# Reshaping an antibody against PriB

The starting design is an antibody Fv set against a strand, a short helix and the acidic C-terminal tail of PriB, a replication restart protein from Escherichia coli.

Target sequence: TNRLVLSGTVCRAPLRKVSPSGIPHCQFVLEHRSVQEEAGFHRQAWCQMPVIVSGHENQAITHSITVGSRITVQGFISCHKAKNGLSKMVLHAEQIELIDSGD

Starting design: VH: QVQLVQSGAEVKKPGSSVKVSCKASGGNFSKSLISWVRQAPGQGLEYLGEVVPLDGVANYNKKFKGRVTITADKSTSTAYMELSSLRSEDTAVYYCARWDAITVNNLESPEYWGQGTMVTVSS VL: DVVMTQSPLSLPVTLGQPASISCRSSQSLVDSNGNTRLNWFQQRPGQSPRRLIYKVSNRASGVPDRFSGSGSGTDFTLKISRVEAEDVGVYYCMQKLQHLRTFGQGTKLEIK

Predicted structure:
């Protein structure tokens, strides 16, 4: 099983790309902060998770995403190698819940 | 379906505070946005602020400069608006409104309004 | 702050006739995604407000198709093609460009 559910606030503006095959992608960074219980202690959990939204059918909601948007994303994670040899983890979005008032 | 029920009418003296509640039933309260709007008698709508219960982060209309506090209690599905240092011009009907999250399958945020709470400030 | 200015503030209309309400913003309502963040609300006498139109021209669920919205940038219009008795009330435009919402002064629609 490979399924991650993460809630947070968008901290880097969406960047749009089209792959060579013509598939649209939208990439942003989701900042998560929470208090978790671990080994009898309360721990601050923090991450900045790169998120990618792929495919024509999923792009419409991404036009409502800006820095500061509150989002819950469900999907799978996969690592990609960066140019400096470090692995970069990306959350591939399958479900998105976006809080946006007035719409 | 989703319903928003606000606390009852209040009569307050100048300088005091009022705290209006807004209890939501149905839907996912945590993943919604709760906003507060007021309307003085015979006047238009005026925005006070909002909170997202998921993270508890509120935003305020600067006009009210620290007189308003907006909170949410996820365990009771209840939002609160507290207005301090009341003045006669704060006499108004106070509304809560709820906006649910959008998804890839539903890009229109469902909207719900409370019935309003009359707050009267008089000596 | 973004100032929203409506005209007219009072609009008497004969049943069955069209009505048009104008709204102007002090700055562009287009966000970084190209969405124009302008909504219209209706408040019938004694009732809570309800949304009619979002993002300039999209009718909210349950809103009759006689209501339409148009406009761009800073100038917007709400039209009612044929006014019915149930349309009596006050109409507000509202902007939600960021977290701060700003309403116009309201337009009171009355039947002559």
């Amino acid at each position: 099983t490979n399924r991650l559910v993460l809630s947070g606030t968008v901290c880097r503006a969406p960047l749009r790309k089209v792959s060579p095959s013509g598939i649209p992608h939208c990439q942003f960074v989701l900042e998560h902060r929470s208090v978790q219980e671990e080994a009898g202690f309360h721990r601050q959990a923090w991450c900045q998770m790169p998120v990618i939204v792929s495919g024509h059918e999923n792009q419409a909601i991404t036009h409502s995403i800006t820095v500061g948007s509150r989002i819950t994303v469900q999907g799978f994670i996969s690592c990609h190698k960066a140019k400096n040899g470090l692995s970069k983890m990306v959350l591939h979005a399958e479900q998105i819940e976006l809080i946006d008032s007035g719409d | 379906q989703v319903q928003l029920v606000q606390s009852g009418a209040e009569v307050k003296k100048p300088g005091s505070s009022v705290k209006v509640s807004c209890k939501a039933s149905g839907g996912n309260f945590s993943k919604s946005l709760i906003s507060w709007v007021r309307q003085a008698p015979g006047q238009g709508l005026e925005y006070l602020g909002e909170v997202v219960p998921l993270d508890g982060v509120a935003n305020y209309n600067k006009k009210f400069k620290g007189r308003v506090t907006i909170t949410a209690d996820k365990s009771t599905s209840t939002a609160y608006m507290e207005l301090s240092s009341l003045r006669s011009e704060d006499t108004a009907v106070y509304y809560c409104a709820r906006w649910d999250a959008i998804t890839v399958n539903n890009l229109e945020s469902p909207e719900y309004w409370g019935q309003g709470t009359m707050v009267t400030v008089s000596s | 702050d973004v100032v929203m200015t409506q005209s007219p503030l009072s609009l008497p209309v004969t049943l069955g006739q069209p009505a048009s309400i104008s709204c102007r913003s002090s700055q562009s309502l287009v966000d970084s995604n190209g969405n124009t963040r302008l909504n219209w609300f209706q408040q019938r006498p004694g009732q809570s407000p309800r949304r009619l139109i979002y993002k300039v021209s999209n009718r909210a669920s349950g809103v009759p198709d006689r209501f339409s919205g148009s406009g761009s940038g800073t100038d917007f219009t709400l039209k009612i093609s044929r006014v019915e008795a149930e349309d009596v009330g006050v109409y507000y435009c509202m902007q939600k460009l960021q977290h701060l919402r700003t309403f116009g002064q309201g337009t009171k629609l009355e039947i002559k």

All structures and shifts in binding described here are computed predictions, unconfirmed by measurement. Numbering runs sequentially along each chain. H: and L: mark the antibody's heavy and light chains, and unprefixed residues belong to PriB.

At the centre, H:Ile102 of CDR-H3 pairs its backbone with Leu98, while H:Val104 and H:Leu107 rest on Ile61 in the helix. CDR-H2 surrounds Arg70. From CDR-L1, L:Asn33 hydrogen-bonds to the backbone of His63 and Ile65, and L:Arg37 forms salt bridges with Asp100 and Asp103 in the tail. Each round modifies the incumbent, the best design so far.

## Round 1

H:Lys31Thr leaves predicted affinity about the same and is set aside. This CDR-H1 position trades a salt bridge with Glu97 for a hydrogen bond, and touches Ile99 instead of Thr72, apparently an even exchange.

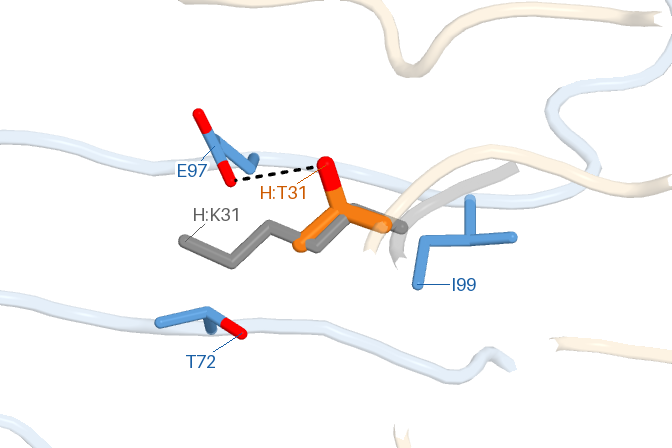
H:Lys31Thr near Thr72, Glu97 and Ile99, with the old side chain gray, the new one orange and target residues blue. Only one of the repeated predictions is pictured each time, with dashes for its possible hydrogen bonds; the text counts only contacts that most of the models share.

## Round 2

With L:Arg37Tyr, predicted affinity is probably lower, and the starting design stays. The salt bridges to Asp100 and Asp103 disappear, and tyrosine only grazes those residues. A neutral ring seems a poor replacement for positive charge beside this tail.

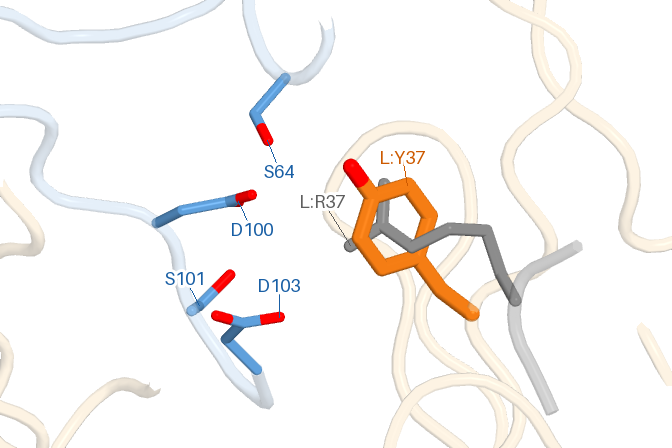
L:Arg37Tyr near Ser64, Asp100 and Asp103.

## Round 3

H:Val104Leu raises predicted affinity and becomes the incumbent. Where valine touched Ile61, the longer leucine reaches Asn58 and Ile96. Spanning helix and strand may outweigh the tail contacts lost elsewhere.

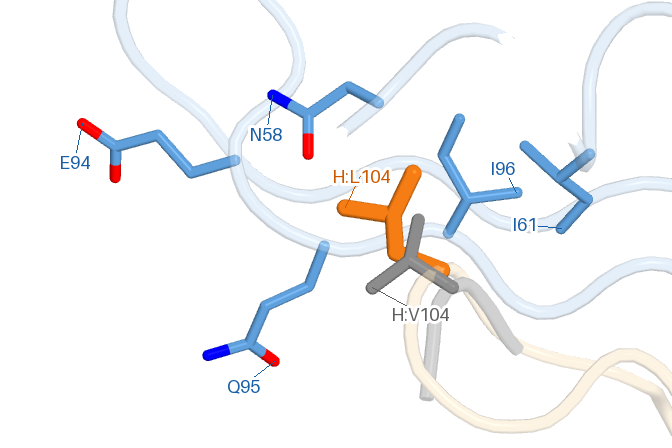
H:Val104Leu among Asn58, Ile61 and Ile96.

## Round 4

After H:Val52Phe + H:Ile102Gln + H:Ser109Lys, predicted affinity falls, so none is kept. The CDR-H2 phenylalanine and CDR-H3 lysine both add tail contacts, and glutamine preserves the backbone pairing with Leu98. The contacts do not explain the decline, though a polar amide may sit poorly against hydrophobic Ile61 and Leu98.

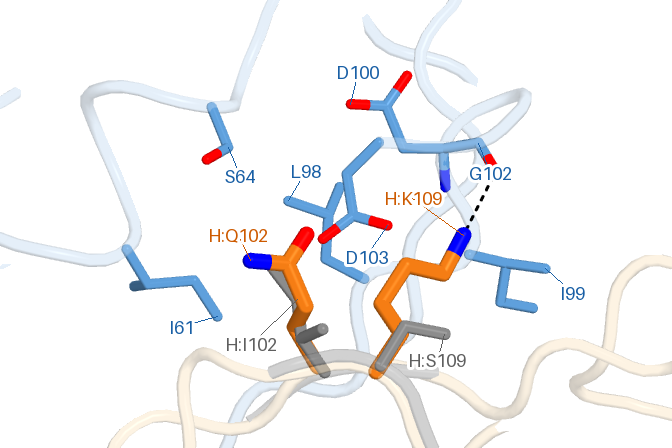
H:Ile102Gln + H:Ser109Lys with Ile61, Leu98, Asp100 and Asp103.

## Round 5

H:Trp99Gln + H:Leu104Pro + H:Leu107Pro gives far lower predicted affinity and is discarded. Glutamine, like tryptophan, only skims the tail. H:Pro104 retreats to Ile61, H:Pro107 leaves the helix, and nearby H:Ala101 loses its hold on the strand. CDR-H3 may be distorted, but no single substitution can be blamed.

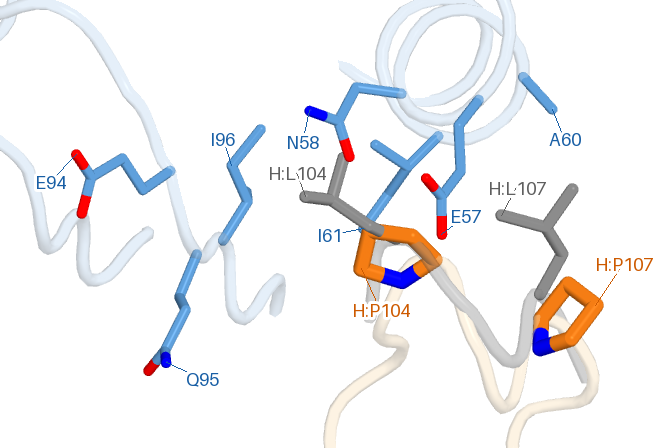
H:Leu104Pro + H:Leu107Pro near Asn58, Ala60, Ile61 and Ile96.

## Round 6

With H:Leu33Lys, predicted affinity falls sharply, and the incumbent stands. The CDR-H1 leucine only brushes Ile99, Asp100 and Ser101, yet the lysine variant cannot be placed reliably on PriB. Those light contacts leave the cause unclear; perhaps leucine supports the surrounding loops.

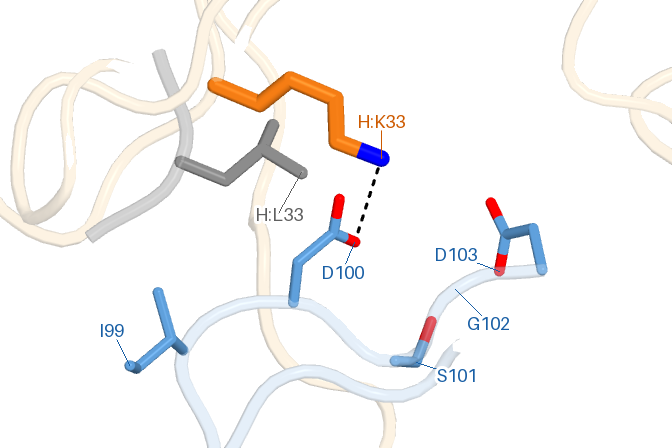
H:Leu33Lys beside Ile99, Asp100 and Ser101.

## Round 7

For H:Trp99Asn + L:Lys96Thr, predicted affinity is far lower, and the pair is dropped. In the incumbent, L:Lys96 of CDR-L3 forms salt bridges with Asp100 and Asp103 and bonds to the Ser101 backbone. Losing that charge is a plausible cause, but the variant has no dependable binding geometry and the two effects cannot be separated.

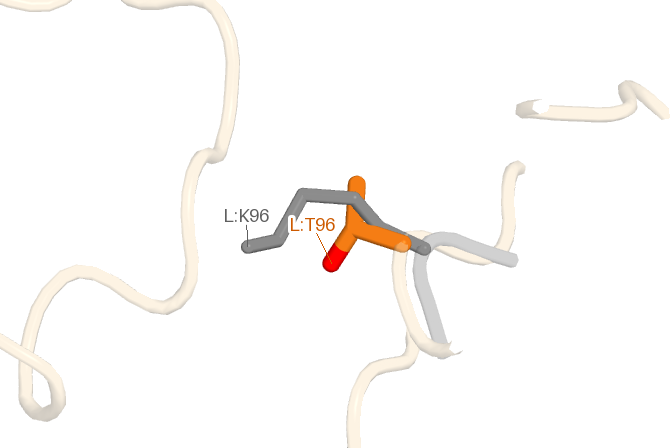
L:Lys96Thr, with the old binder overlaid on the new pose and no target residue close enough to draw.

## Round 8

H:Trp99Glu + H:Asn105Arg lifts predicted affinity, and both CDR-H3 substitutions carry forward. The asparagine had no stable partner, whereas arginine hydrogen-bonds to Asn58 and the Glu57 backbone. Glutamate hardly meets the target, but CDR-L3 gains hydrogen bonds to the tail's backbone. Either substitution could be responsible.

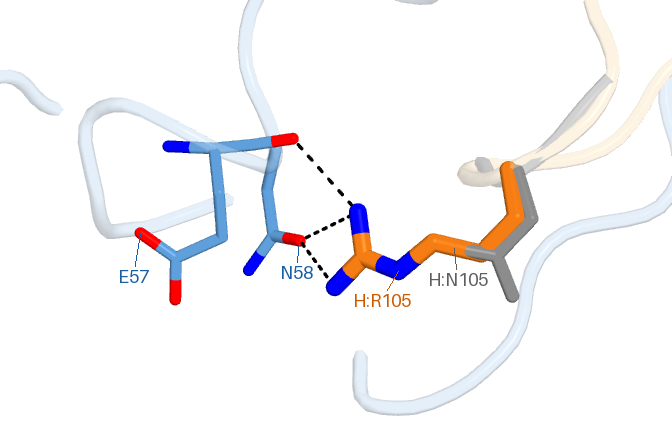
H:Asn105Arg beside Glu57 and Asn58.

## Round 9

H:Leu104Ile + H:Leu107Pro leaves predicted affinity roughly level, so the incumbent remains. Isoleucine keeps leucine's contacts with Asn58, Gln95 and Ile96. Proline gives up Ala60 and Ile61, and H:Arg105 loses its hydrogen bonds, suggesting that these helix contacts are dispensable here.

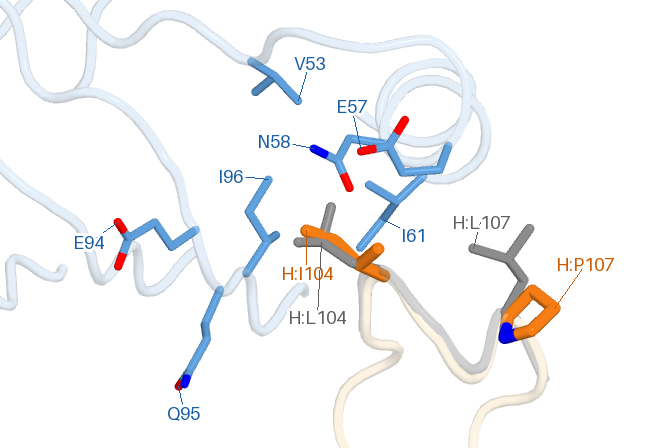
H:Leu104Ile + H:Leu107Pro near Asn58, Ile61, Gln95 and Ile96.

## Round 10

Under H:Leu54Asn + L:Arg37Tyr, predicted affinity falls steeply, and neither is kept. The CDR-H2 leucine lay lightly against Ser7 and Thr72, while the arginine paired with Asp100. No trustworthy arrangement emerges for the variant. Lost charge would fit round 2, though H:Leu54Asn may add its own cost.

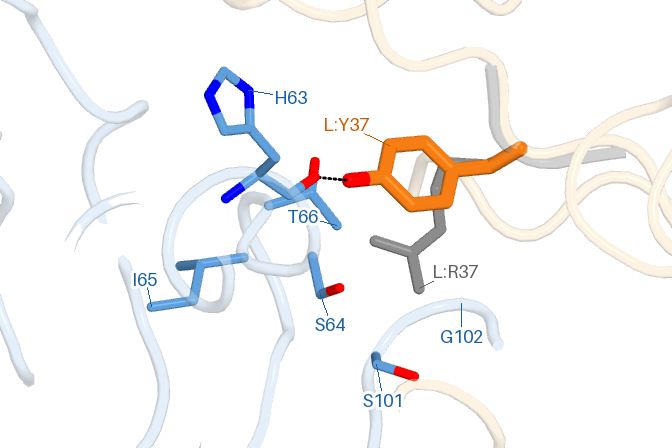
L:Arg37Tyr near His63, Ser64, Ser101 and Gly102, with the old binder overlaid on the new pose.

## Round 11

With H:Glu108Lys + H:Pro110Lys + L:His99Arg, predicted affinity rises slightly, making this the incumbent. In CDR-L3, arginine exchanges histidine's contacts with Gly102 and Asp103 for an Asp100 salt bridge and a bond to the Gly68 backbone, although it approaches the like-charged Arg70. Neither heavy-chain position holds the target before or after, but added positive charge may suit the acidic tail from a distance.

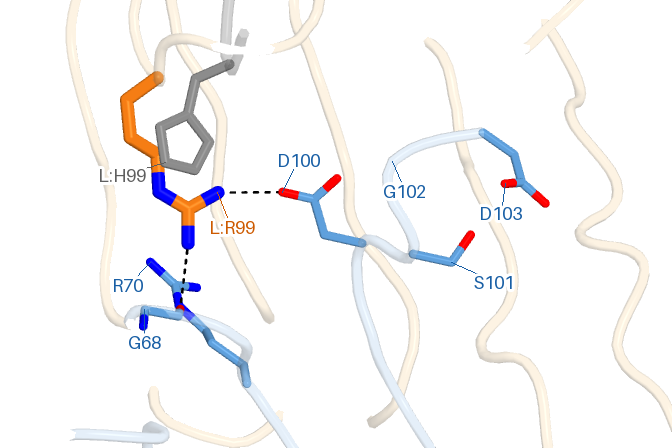
L:His99Arg among Gly68, Arg70, Asp100 and Asp103.

## Round 12

H:Ser109Pro + L:Asp31Gln scarcely moves predicted affinity and is not adopted. Proline lies against Asp103 as serine did. The CDR-L1 glutamine firms up a marginal contact with Thr66, with no evident benefit.

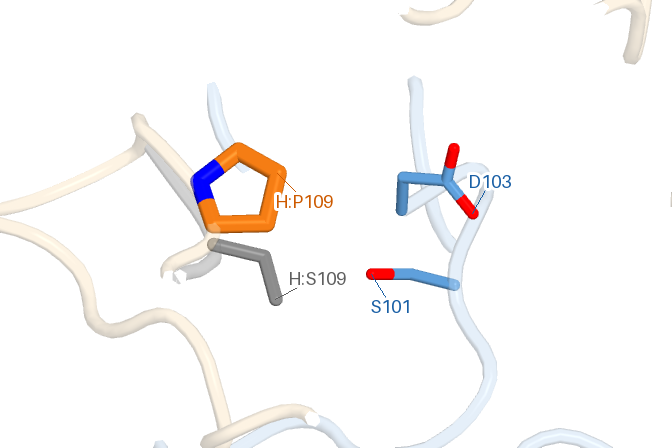
H:Ser109Pro beside Ser101 and Asp103.

## Round 13

L:Ser32Asn + L:Asn33Met lowers predicted affinity, leaving the incumbent in place. The first removes only a faint contact with Thr66. Methionine touches Thr66, but its side chain cannot reproduce asparagine's hydrogen bonds to the His63 and Ile65 backbone, which is the likelier loss.

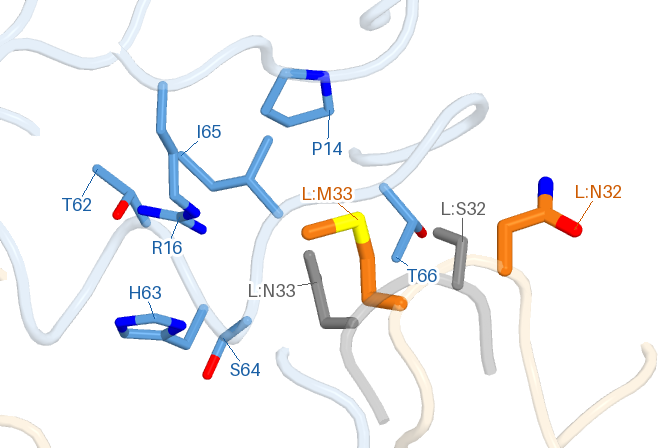
L:Ser32Asn + L:Asn33Met near His63, Ile65 and Thr66.

## Round 14

After H:Ser32Gly + H:Ser109Pro + L:Arg99His, predicted affinity is essentially unchanged, and the incumbent holds. Glycine grazes Ile99 as serine did, and proline lets go of Asp103. The restored histidine engages Ser101 and Asp103 instead of Gly68 and Asp100, so L:Arg99 appears replaceable.

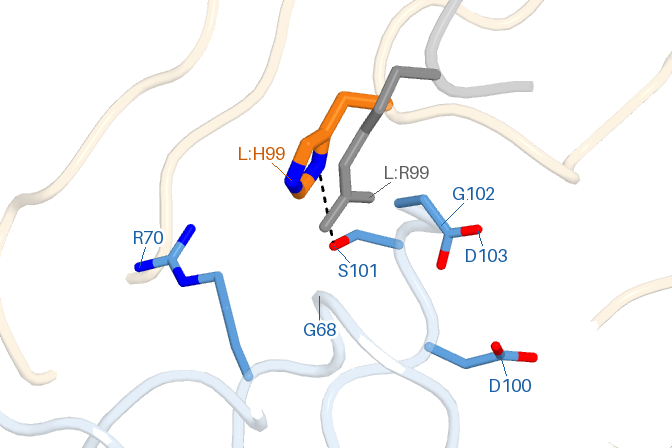
L:Arg99His among Gly68, Asp100, Ser101 and Asp103.

## Round 15

For H:Ala101Val + L:Asn33Ser + L:Arg37Lys, predicted affinity is lower, and the set is dropped. Valine adds contact with Leu98. Serine keeps the Ile65 bond but loses His63, while lysine swaps arginine's bonds to the Ser101 and Gly102 backbone for an Asp100 salt bridge. The lost hydrogen bonds may matter, as may a broken salt bridge between H:Asp55 and Arg70.

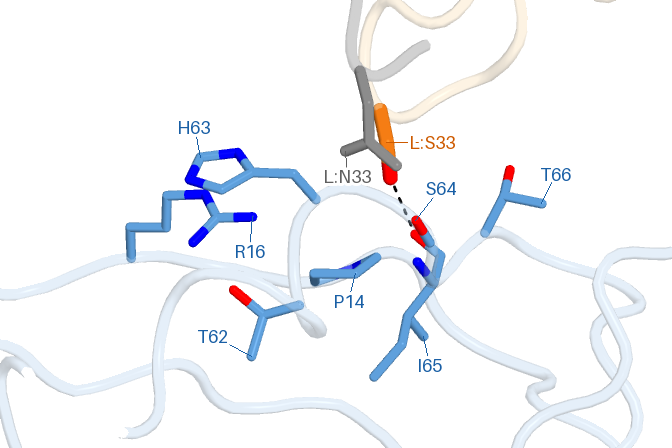
L:Asn33Ser near His63, Ser64 and Ile65.

## Round 16

With H:Leu104Asn, predicted affinity is higher, and the variant takes over as incumbent. Leucine simply rested against Asn58, Gln95 and Ile96. Asparagine hydrogen-bonds to Asn58 and the backbone of Glu94 and Ile96, pairs its own backbone with Ile96, and touches Ile61. The amide probably satisfies polar groups along the strand that a hydrocarbon can only cover.

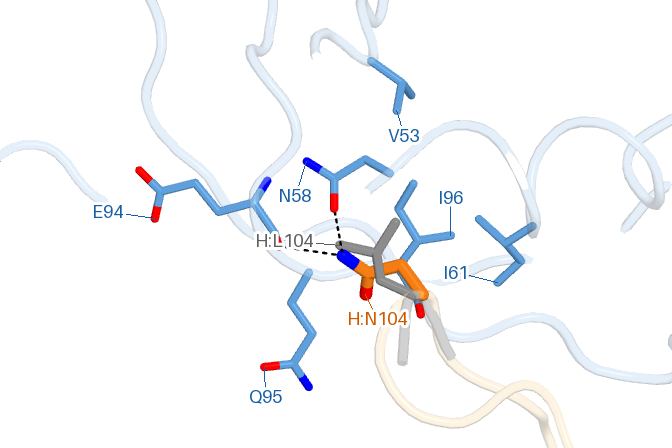
H:Leu104Asn among Asn58, Ile61, Glu94 and Ile96.

## Round 17

L:Asp31Asn + L:Arg37Ser makes predicted affinity fall and is not retained. Arginine held the Ser101 and Gly102 backbone and formed a salt bridge with Asp103; serine reaches none of them. The asparagine's new contact with Asp103 apparently cannot compensate.

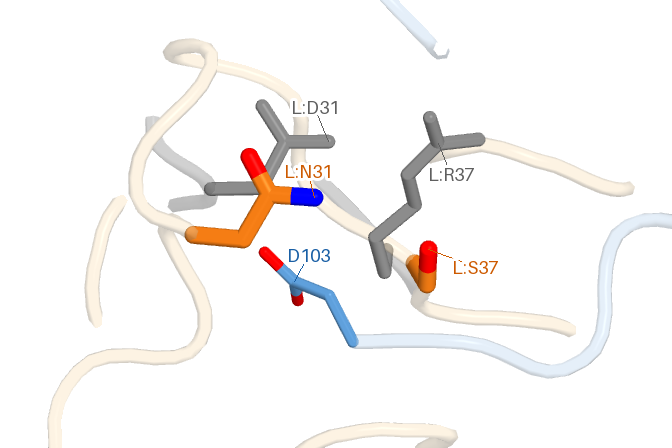
L:Asp31Asn + L:Arg37Ser near Asp103, with the old binder overlaid on the new pose.

## Round 18

H:Ala101Leu gives lower predicted affinity, so alanine stays. Leucine keeps Ile99 and adds Glu97, but H:Thr103 loses its own contact with Glu97. The extra bulk may disturb how CDR-H3 lies along the strand.

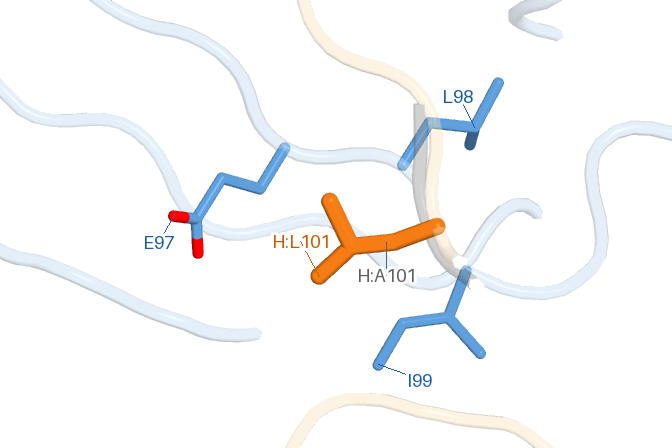
H:Ala101Leu beside Glu97, Leu98 and Ile99.

## The resulting design

The best design comes from round 16, with predicted affinity far higher than at the start and a confidently modelled interface. It carries H:Trp99Glu + H:Val104Asn + H:Asn105Arg + H:Glu108Lys + H:Pro110Lys + L:His99Arg.

Final design: VH: QVQLVQSGAEVKKPGSSVKVSCKASGGNFSKSLISWVRQAPGQGLEYLGEVVPLDGVANYNKKFKGRVTITADKSTSTAYMELSSLRSEDTAVYYCAREDAITNRNLKSKEYWGQGTMVTVSS VL: DVVMTQSPLSLPVTLGQPASISCRSSQSLVDSNGNTRLNWFQQRPGQSPRRLIYKVSNRASGVPDRFSGSGSGTDFTLKISRVEAEDVGVYYCMQKLQRLRTFGQGTKLEIK

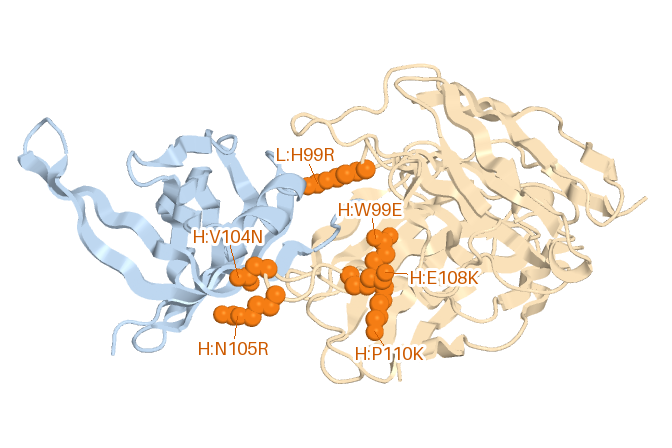
The final complex, with PriB pale blue, the antibody pale orange and side chains that differ from the start as orange spheres.

## What PriB wants from a binder

The predictions favor a CDR-H3 that follows the strand from Glu94 to Ile99, with small H:Ala101, hydrophobic H:Ile102 and hydrogen-bonding H:Asn104. That last position offers the cleanest evidence: as single substitutions, leucine improves on valine, and asparagine improves on leucine.

Around the acidic tail, they favor positive light-chain residues, particularly L:Arg37 and probably L:Lys96. The amide of L:Asn33 seems to suit the backbone at the helix end, while H:Asp55 complements Arg70. The other retained substitutions arrived in groups, so their individual value is uncertain.

The predictions argue against lysine in place of H:Leu33, extra bulk at H:Ala101, and giving up the light chain's charges or its hydrogen bonds to PriB's backbone. Additional contact alone does not reliably raise predicted affinity; side chains that match the exposed backbone and acidic tail appear the better choice.